# Side-chain swaps in a minibinder against a Lacticaseibacillus phosphatase

The target was a diadenosine tetraphosphatase related serine/threonine protein phosphatase from Lacticaseibacillus, or possibly one domain of it.

Target sequence: MTVIAVSDIHGSMTVMGHLRRMQAKYPDAVTVFCGDYIDGHPHSAEVVRSIMRQVADGRAYAILGNHDQMLLDYLRDDVNRQAWFMNGGDKTVASMVHAATGKDMPPESDASRHAMIDKYTDMGEFIAQLPTMCVYGKIIFIHAGFDLSKADPLRDTSAVDRIWIREDYIYRNDRSEPIFAHNPFDYTLVSGHTPTGLIKGRYDGDETYIETKFPKCPILAVHYDGESPRYFIDGGVHSGYKENQGNIAVFDEETGLLLDSLQTNI

Starting minibinder sequence: MKRRKTAKERAEEIVKIGKDKELKFLGLDGKRYKLIVKKEGEDYMVILIDEEGKPEFFLFTLLQLYNFLANNGIIE

Here is the predicted structure of the unmutated complex.
Amino acid sequence: MTVIAVSDIHGSMTVMGHLRRMQAKYPDAVTVFCGDYIDGHPHSAEVVRSIMRQVADGRAYAILGNHDQMLLDYLRDDVNRQAWFMNGGDKTVASMVHAATGKDMPPESDASRHAMIDKYTDMGEFIAQLPTMCVYGKIIFIHAGFDLSKADPLRDTSAVDRIWIREDYIYRNDRSEPIFAHNPFDYTLVSGHTPTGLIKGRYDGDETYIETKFPKCPILAVHYDGESPRYFIDGGVHSGYKENQGNIAVFDEETGLLLDSLQTNI
Amino acid sequence: MKRRKTAKERAEEIVKIGKDKELKFLGLDGKRYKLIVKKEGEDYMVILIDEEGKPEFFLFTLLQLYNFLANNGIIE
């Protein structure tokens, strides 16, 4: 059986189109949406609505990304607005208000927030119930990762770290050099969050650096002999480079290995 | 019958579901599921078992799980 993964869609209906092509190629596969559905491209509302429909139809699972949490914080408690707006949230609010009302309103205004709450209650409820991690077959899907410096990463990684972590997941925590961490799980790990063009590192005992030059963001496999692999799938969609239209990955759910992909800027 | 619940009341409801308790419900996708909730550190592991017995696992915070259960009609 196959499972399709996509992450960091960031409001791109072009990425959703690539996903639909892969779903047509693998019609029996479940899709796992790995977080960060909004911010960047101008179709955040349409992207989330499409995901909601696929989940409601029983064809997909979705997990929480950090940008999705920032939208939820804005809708519910109006917290982190300034940080979110510095990460593109102001453009997201403007686009979503326009999509719902036909109006161009100042995104920082209370009127914009009231419109967002009024028009997107169901979307807020959808995001509020998203898990931070999904296990499907021999694969763990997580938006950002685990804190591998913890004695028990599954138990001890905070919910915040599951959607925000970078270096303490990517690299060993006991070295200053960017040496890829070992996978302590007997599961393939699949994550987004960090565009792969920003990941530079080497394996233990190997002086050769693996480096993808941003804005190119291919799927990156980190795989030590005798361990399950880790796949990083963030295709750099939030970068604003038009060539970056995501990575769609297809895995064997029993082996946890990558079977097929559609990658855009590699 | 709806009533507003505090965070403490929500936590108490989740604890009362208990380890290894099975709940059957018709999901929003029209499928039947068996649900098992287990505490995992400060969070909750949910085991969702479809009609064929295939388990899928999800990790939720308390608030995420409460909303998930409410959205699926398992709790009020």

All structures and binding outcomes here were predicted by computation, and none was measured.

Round 1. The predicted outcome of Asn71→Tyr was a gain in binding over the starting design. In the binder's second helix, Asn71 had made a hydrogen bond to the backbone of target Glu125. Tyrosine gave up that bond and lay against target Glu125, Phe126 and Gln129. Burying a broad ring against this helical patch seems to have been worth more than the polar contact. The swap was carried forward.

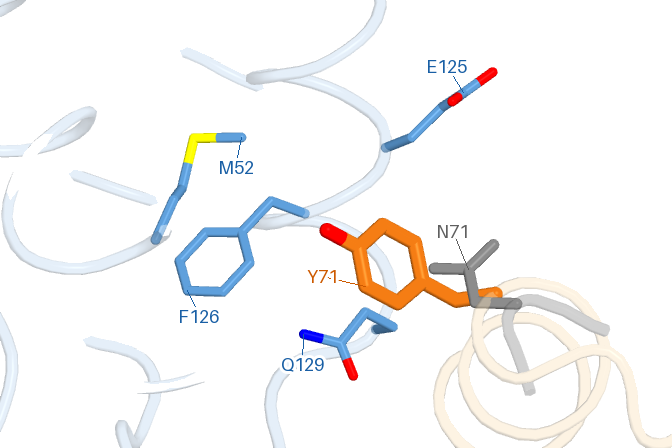
Asn71→Tyr, with the old side chain in gray, the new one in orange, and target Met52, Glu125, Phe126 and Gln129 in blue. Here and below, any dashes link polar atoms that lie close in one sampled model; only those that persist from model to model count as bonds in the text.

Round 2. Phe58→Asn was predicted to strongly disfavor complex formation compared with the best design so far. From the binder's fourth strand, Phe58 had nestled against target Tyr61, Pro131 and Cys134, whereas asparagine reached only Pro131. Nearby, binder Glu56 also lost its packing against target Tyr136. A small polar amide was probably a poor substitute for a ring on this largely nonpolar surface, and Phe58 stayed.

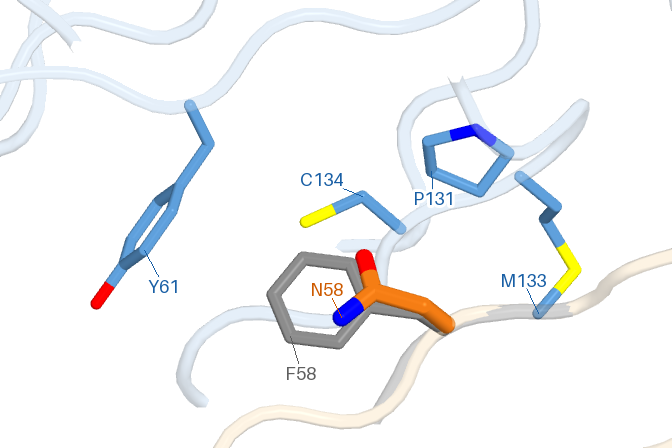
Phe58→Asn beside target Tyr61, Pro131, Met133 and Cys134.

Round 3. Relative to the best design so far, Glu56→Val was predicted to bind better. Both side chains at this fourth-strand position rested against target Tyr61 and Tyr136, and the gain came even though binder Lys54 lost a hydrogen bond to Tyr136. The contacts alone did not explain it. Valine favors strand conformations and may have sat between the aromatic rings more easily than a carboxylate, which is costly to shield from water. Val56 was kept along with Tyr71.

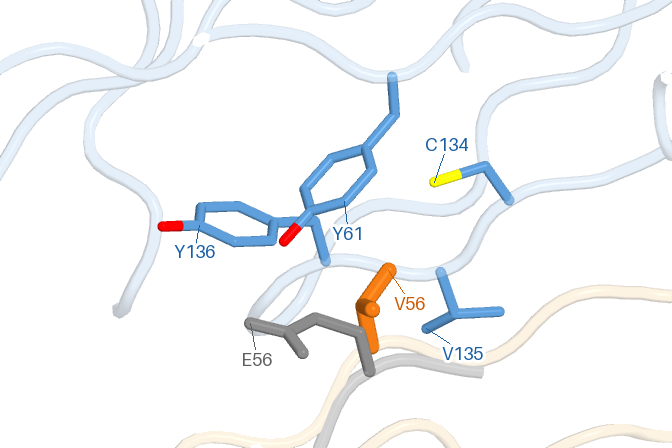
Glu56→Val beside target Tyr61, Cys134, Val135 and Tyr136.

Round 4. The computed outcome of Lys54→Tyr was no real change in binding. Lys54, also in the binder's fourth strand, had leaned on target Tyr136 and formed a salt bridge with target Glu253. Tyrosine found no lasting partner on the target. The lysine's contacts therefore appeared to contribute little, as can happen when water competes for a charged pair. The best design so far retained Lys54.

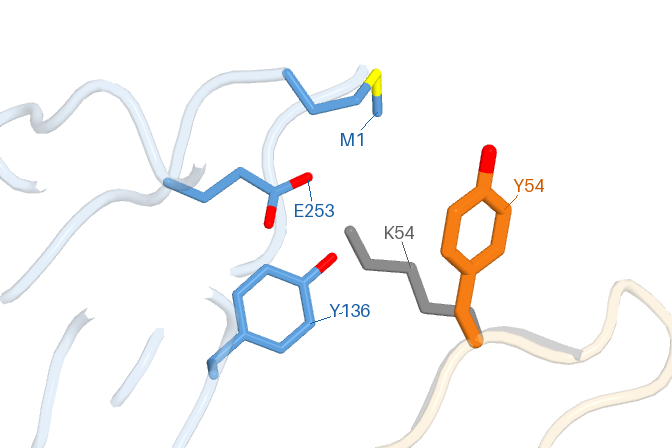
Lys54→Tyr with target Met1, Tyr136 and Glu253.

Round 5. Phe60→Ser likely disfavored complex formation, and the predicted loss against the best design so far was large. The ring of binder Phe60 had extended from the fourth strand onto target Leu130 and Pro131. The serine variant could not be placed reliably on the target, so its contacts were unknown. A small hydroxyl side chain presumably could not replace the nonpolar surface that the ring had buried. Phe60 was retained.

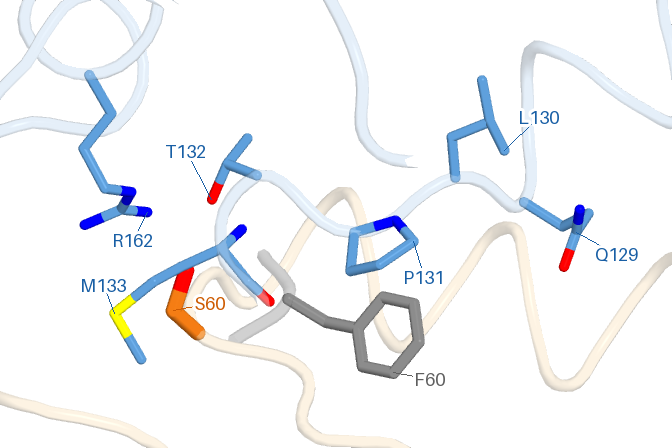
Phe60→Ser, with the variant overlaid on the earlier design's pose, near target Gln129, Leu130, Pro131, Thr132, Met133 and Arg162.

Round 6. Compared with the best design so far, Gly18→Ile was expected to bind better. Neither residue made a persistent contact with the target from this site in the binder's first helix, so no direct interaction accounted for the gain. Elsewhere, a close approach between the negative charges of binder Glu40 and target Asp152 disappeared. Relief of that repulsion may have helped, or replacing a flexible glycine may have steadied the helix. Ile18 joined Val56 and Tyr71 in the design carried forward.

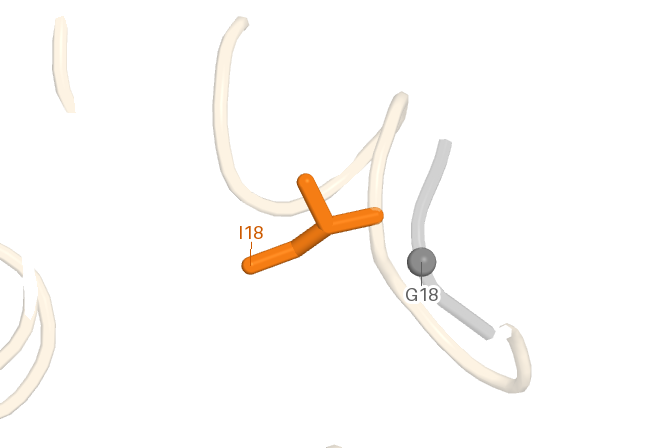
Gly18→Ile, with no target residue near enough to be drawn.

Round 7. The modelled outcome of Phe68→Tyr was essentially unchanged binding. In the best design so far, Phe68 of the second helix only grazed target Gln129, and tyrosine settled more fully against that residue. The closer contact evidently added too little to matter, so Phe68 stayed.

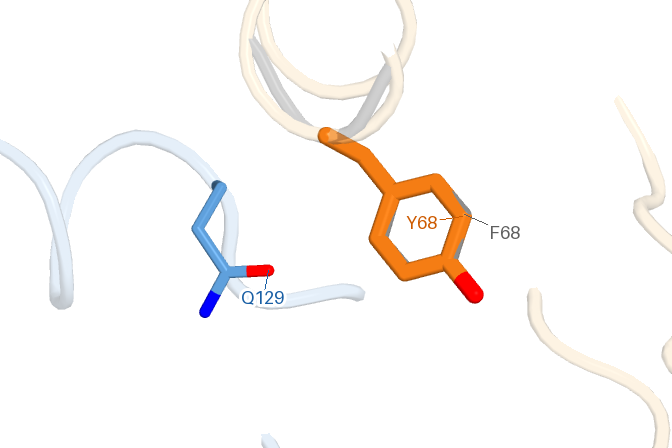
Phe68→Tyr next to target Gln129.

Round 8. Glu40→Asp was predicted to leave complex formation about as favorable as before. Glu40, in the binder's second strand, had rested on target Leu154. Aspartate kept the negative charge but, being one carbon shorter, only brushed target Leu154 and Arg155. Binder Met45 also lost its packing against Leu154. Close contact with that leucine thus seemed dispensable, but with no gain the swap was set aside.

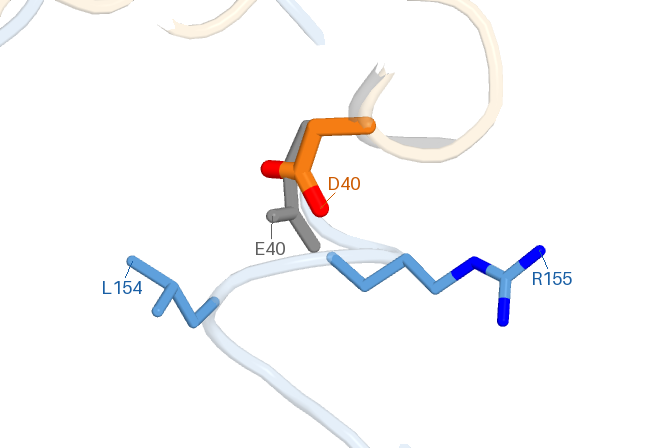
Glu40→Asp near target Leu154 and Arg155.

Round 9. Relative to the best design so far, Pro55→Val was computed to bind about the same. In the binder's fourth strand, proline had made glancing contact with target Tyr136, and valine made equally light contact with target Val135. Valine usually suits a strand better than proline does, but that preference brought no evident benefit at a position so loosely engaged with the target. Pro55 remained.

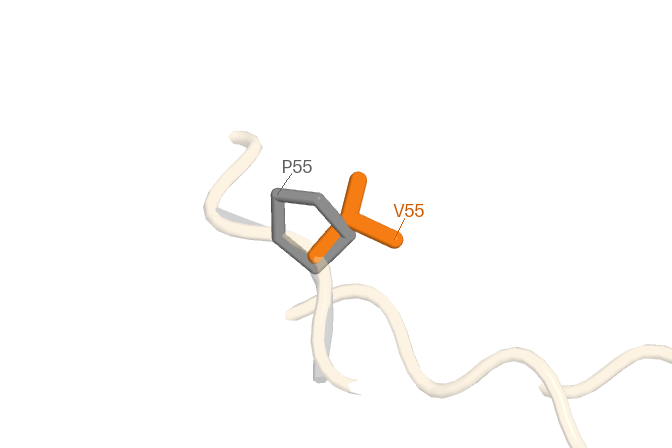
Pro55→Val, with no target residue within drawing range.

Round 10. The predicted outcome of Gln64→Pro was no appreciable change in binding. From the binder's second helix, Gln64 had skimmed target Leu64, Gln69 and the stretch from Ala128 to Thr132. Proline kept only faint contact with target Ala128, Gln129 and Leu130, and binder Glu40 no longer packed against target Leu154. The glutamine's scattered contacts were probably worth little. Proline often disrupts helices, yet it appeared to be tolerated here. The design kept Gln64.

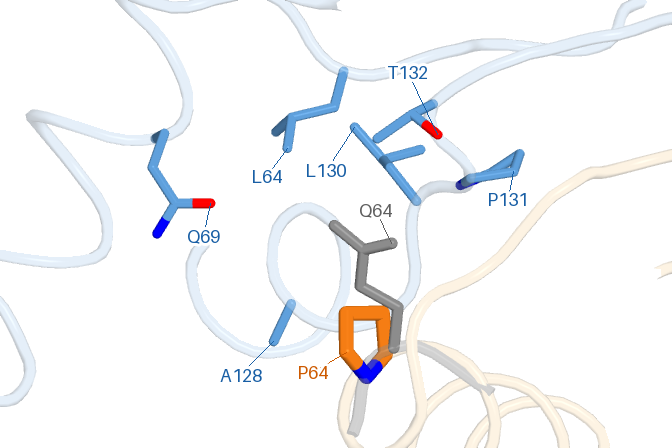
Gln64→Pro in the binder, with target Leu64, Gln69, Ala128, Leu130, Pro131 and Thr132.

Round 11. In the models, Tyr71→Trp left complex formation largely unaffected. Tryptophan lay against target Glu125, Phe126 and Gln129, just as tyrosine did in the best design so far. Together with the first round, this suggested that the patch rewarded an aromatic face on the binder's second helix but had nothing more to offer a larger ring system. Tyr71 stayed.

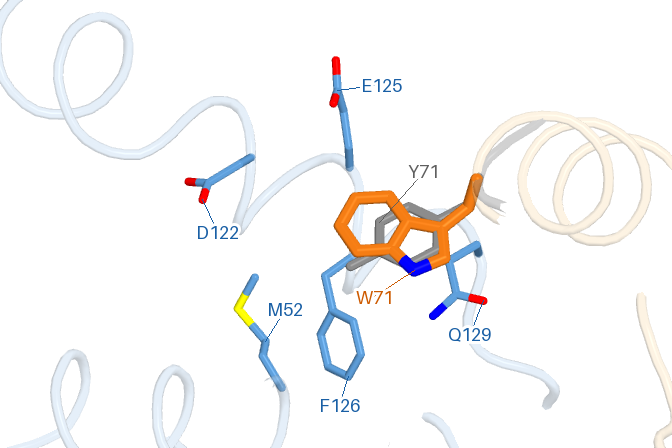
Tyr71→Trp beside target Met52, Asp122, Glu125, Phe126 and Gln129.

Round 12. Against the best design so far, Phe58→Trp was predicted to bind worse. Tryptophan met the same target residues from the fourth strand, Tyr61, Pro131 and Cys134, so no missing partner explained the loss. Its bulkier ring may have fitted the site less comfortably. Since asparagine had done far worse than phenylalanine here, the site appeared to select for size and shape as well as nonpolar character. Phe58 was again retained.

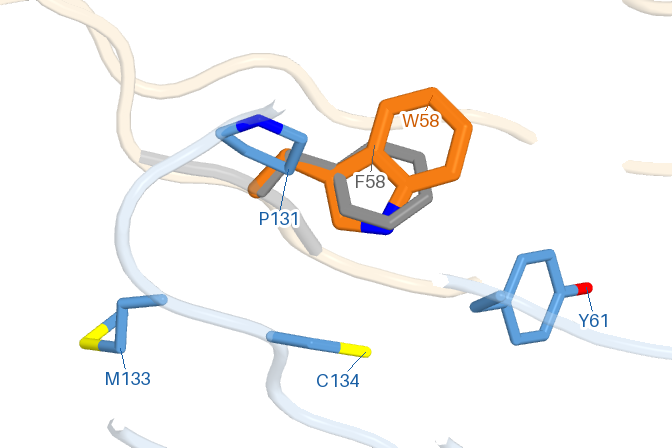
Phe58→Trp beside target Tyr61, Pro131, Met133 and Cys134.

Round 13. The computed outcome of Phe57→Leu was no real change in binding. Both residues packed against target Val135, and both joined the binder's fourth strand to it through a hydrogen bond between backbones. Such a bond needs no particular side chain, and leucine apparently supplied enough nonpolar contact to stand in for the ring. The swap was not adopted.

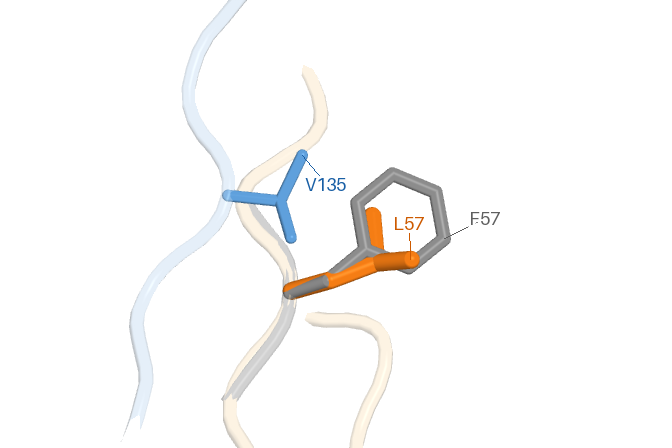
Phe57→Leu next to target Val135.

Round 14. Val56→Arg was expected to leave complex formation much as it was in the best design so far. Arginine preserved the packing against target Tyr61 and Tyr136 and added a hydrogen bond to Tyr61. Its long side chain can lie along aromatic rings, and the new bond may have offset the cost of partly burying a charge. Position 56 therefore did not require a small or uncharged residue, and the earlier gain may have come from removing glutamate in particular. Val56 stayed.

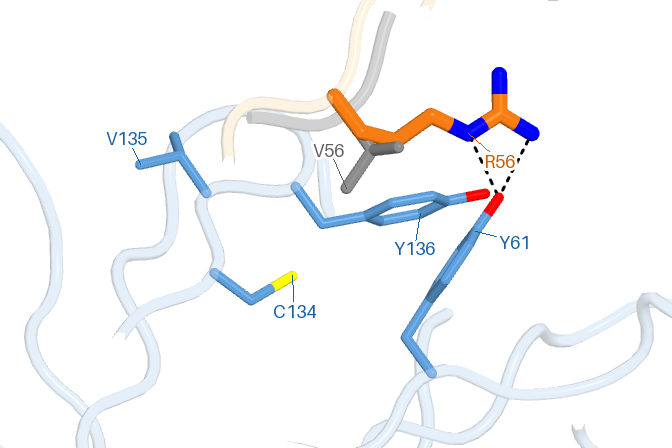
Val56→Arg beside target Tyr61, Cys134, Val135 and Tyr136.

The best design overall carried Gly18→Ile + Glu56→Val + Asn71→Tyr. It was predicted to bind far better than the starting design, and its interface was modelled with confidence.

Final minibinder sequence: MKRRKTAKERAEEIVKIIKDKELKFLGLDGKRYKLIVKKEGEDYMVILIDEEGKPVFFLFTLLQLYNFLAYNGIIE

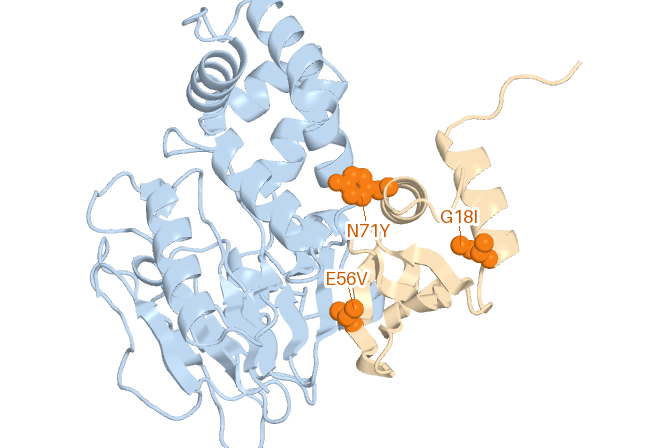
The whole final complex, with the target in pale blue, the binder in pale orange and the side chains that differ from the start as orange spheres.

For this target, the predictions favored a binder strand paired with the target's backbone, with binder Phe57 hydrogen bonded to target Val135 and binder Leu59 to target Thr132 and Met133. The side chains that most clearly carried the interface were binder Phe58, against target Tyr61, Pro131 and Cys134, and binder Phe60, against target Leu130 and Pro131. Around that core, the models preferred valine to glutamate at binder position 56, with arginine doing about as well as valine. They also favored tyrosine or tryptophan at 71 and isoleucine over glycine at 18, away from the interface, while phenylalanine and leucine both served at 57.

The predictions argued against small polar residues at binder positions 58 and 60, and against the larger tryptophan at 58. The swaps tried at 40, 54, 55, 64 and 68 made little difference. Binder Leu59 and the salt bridge from binder Asp43 to target Arg162 were never varied, so their importance remained untested. Overall, predicted binding depended more on well-fitted aromatic side chains than on adding or preserving a side-chain hydrogen bond.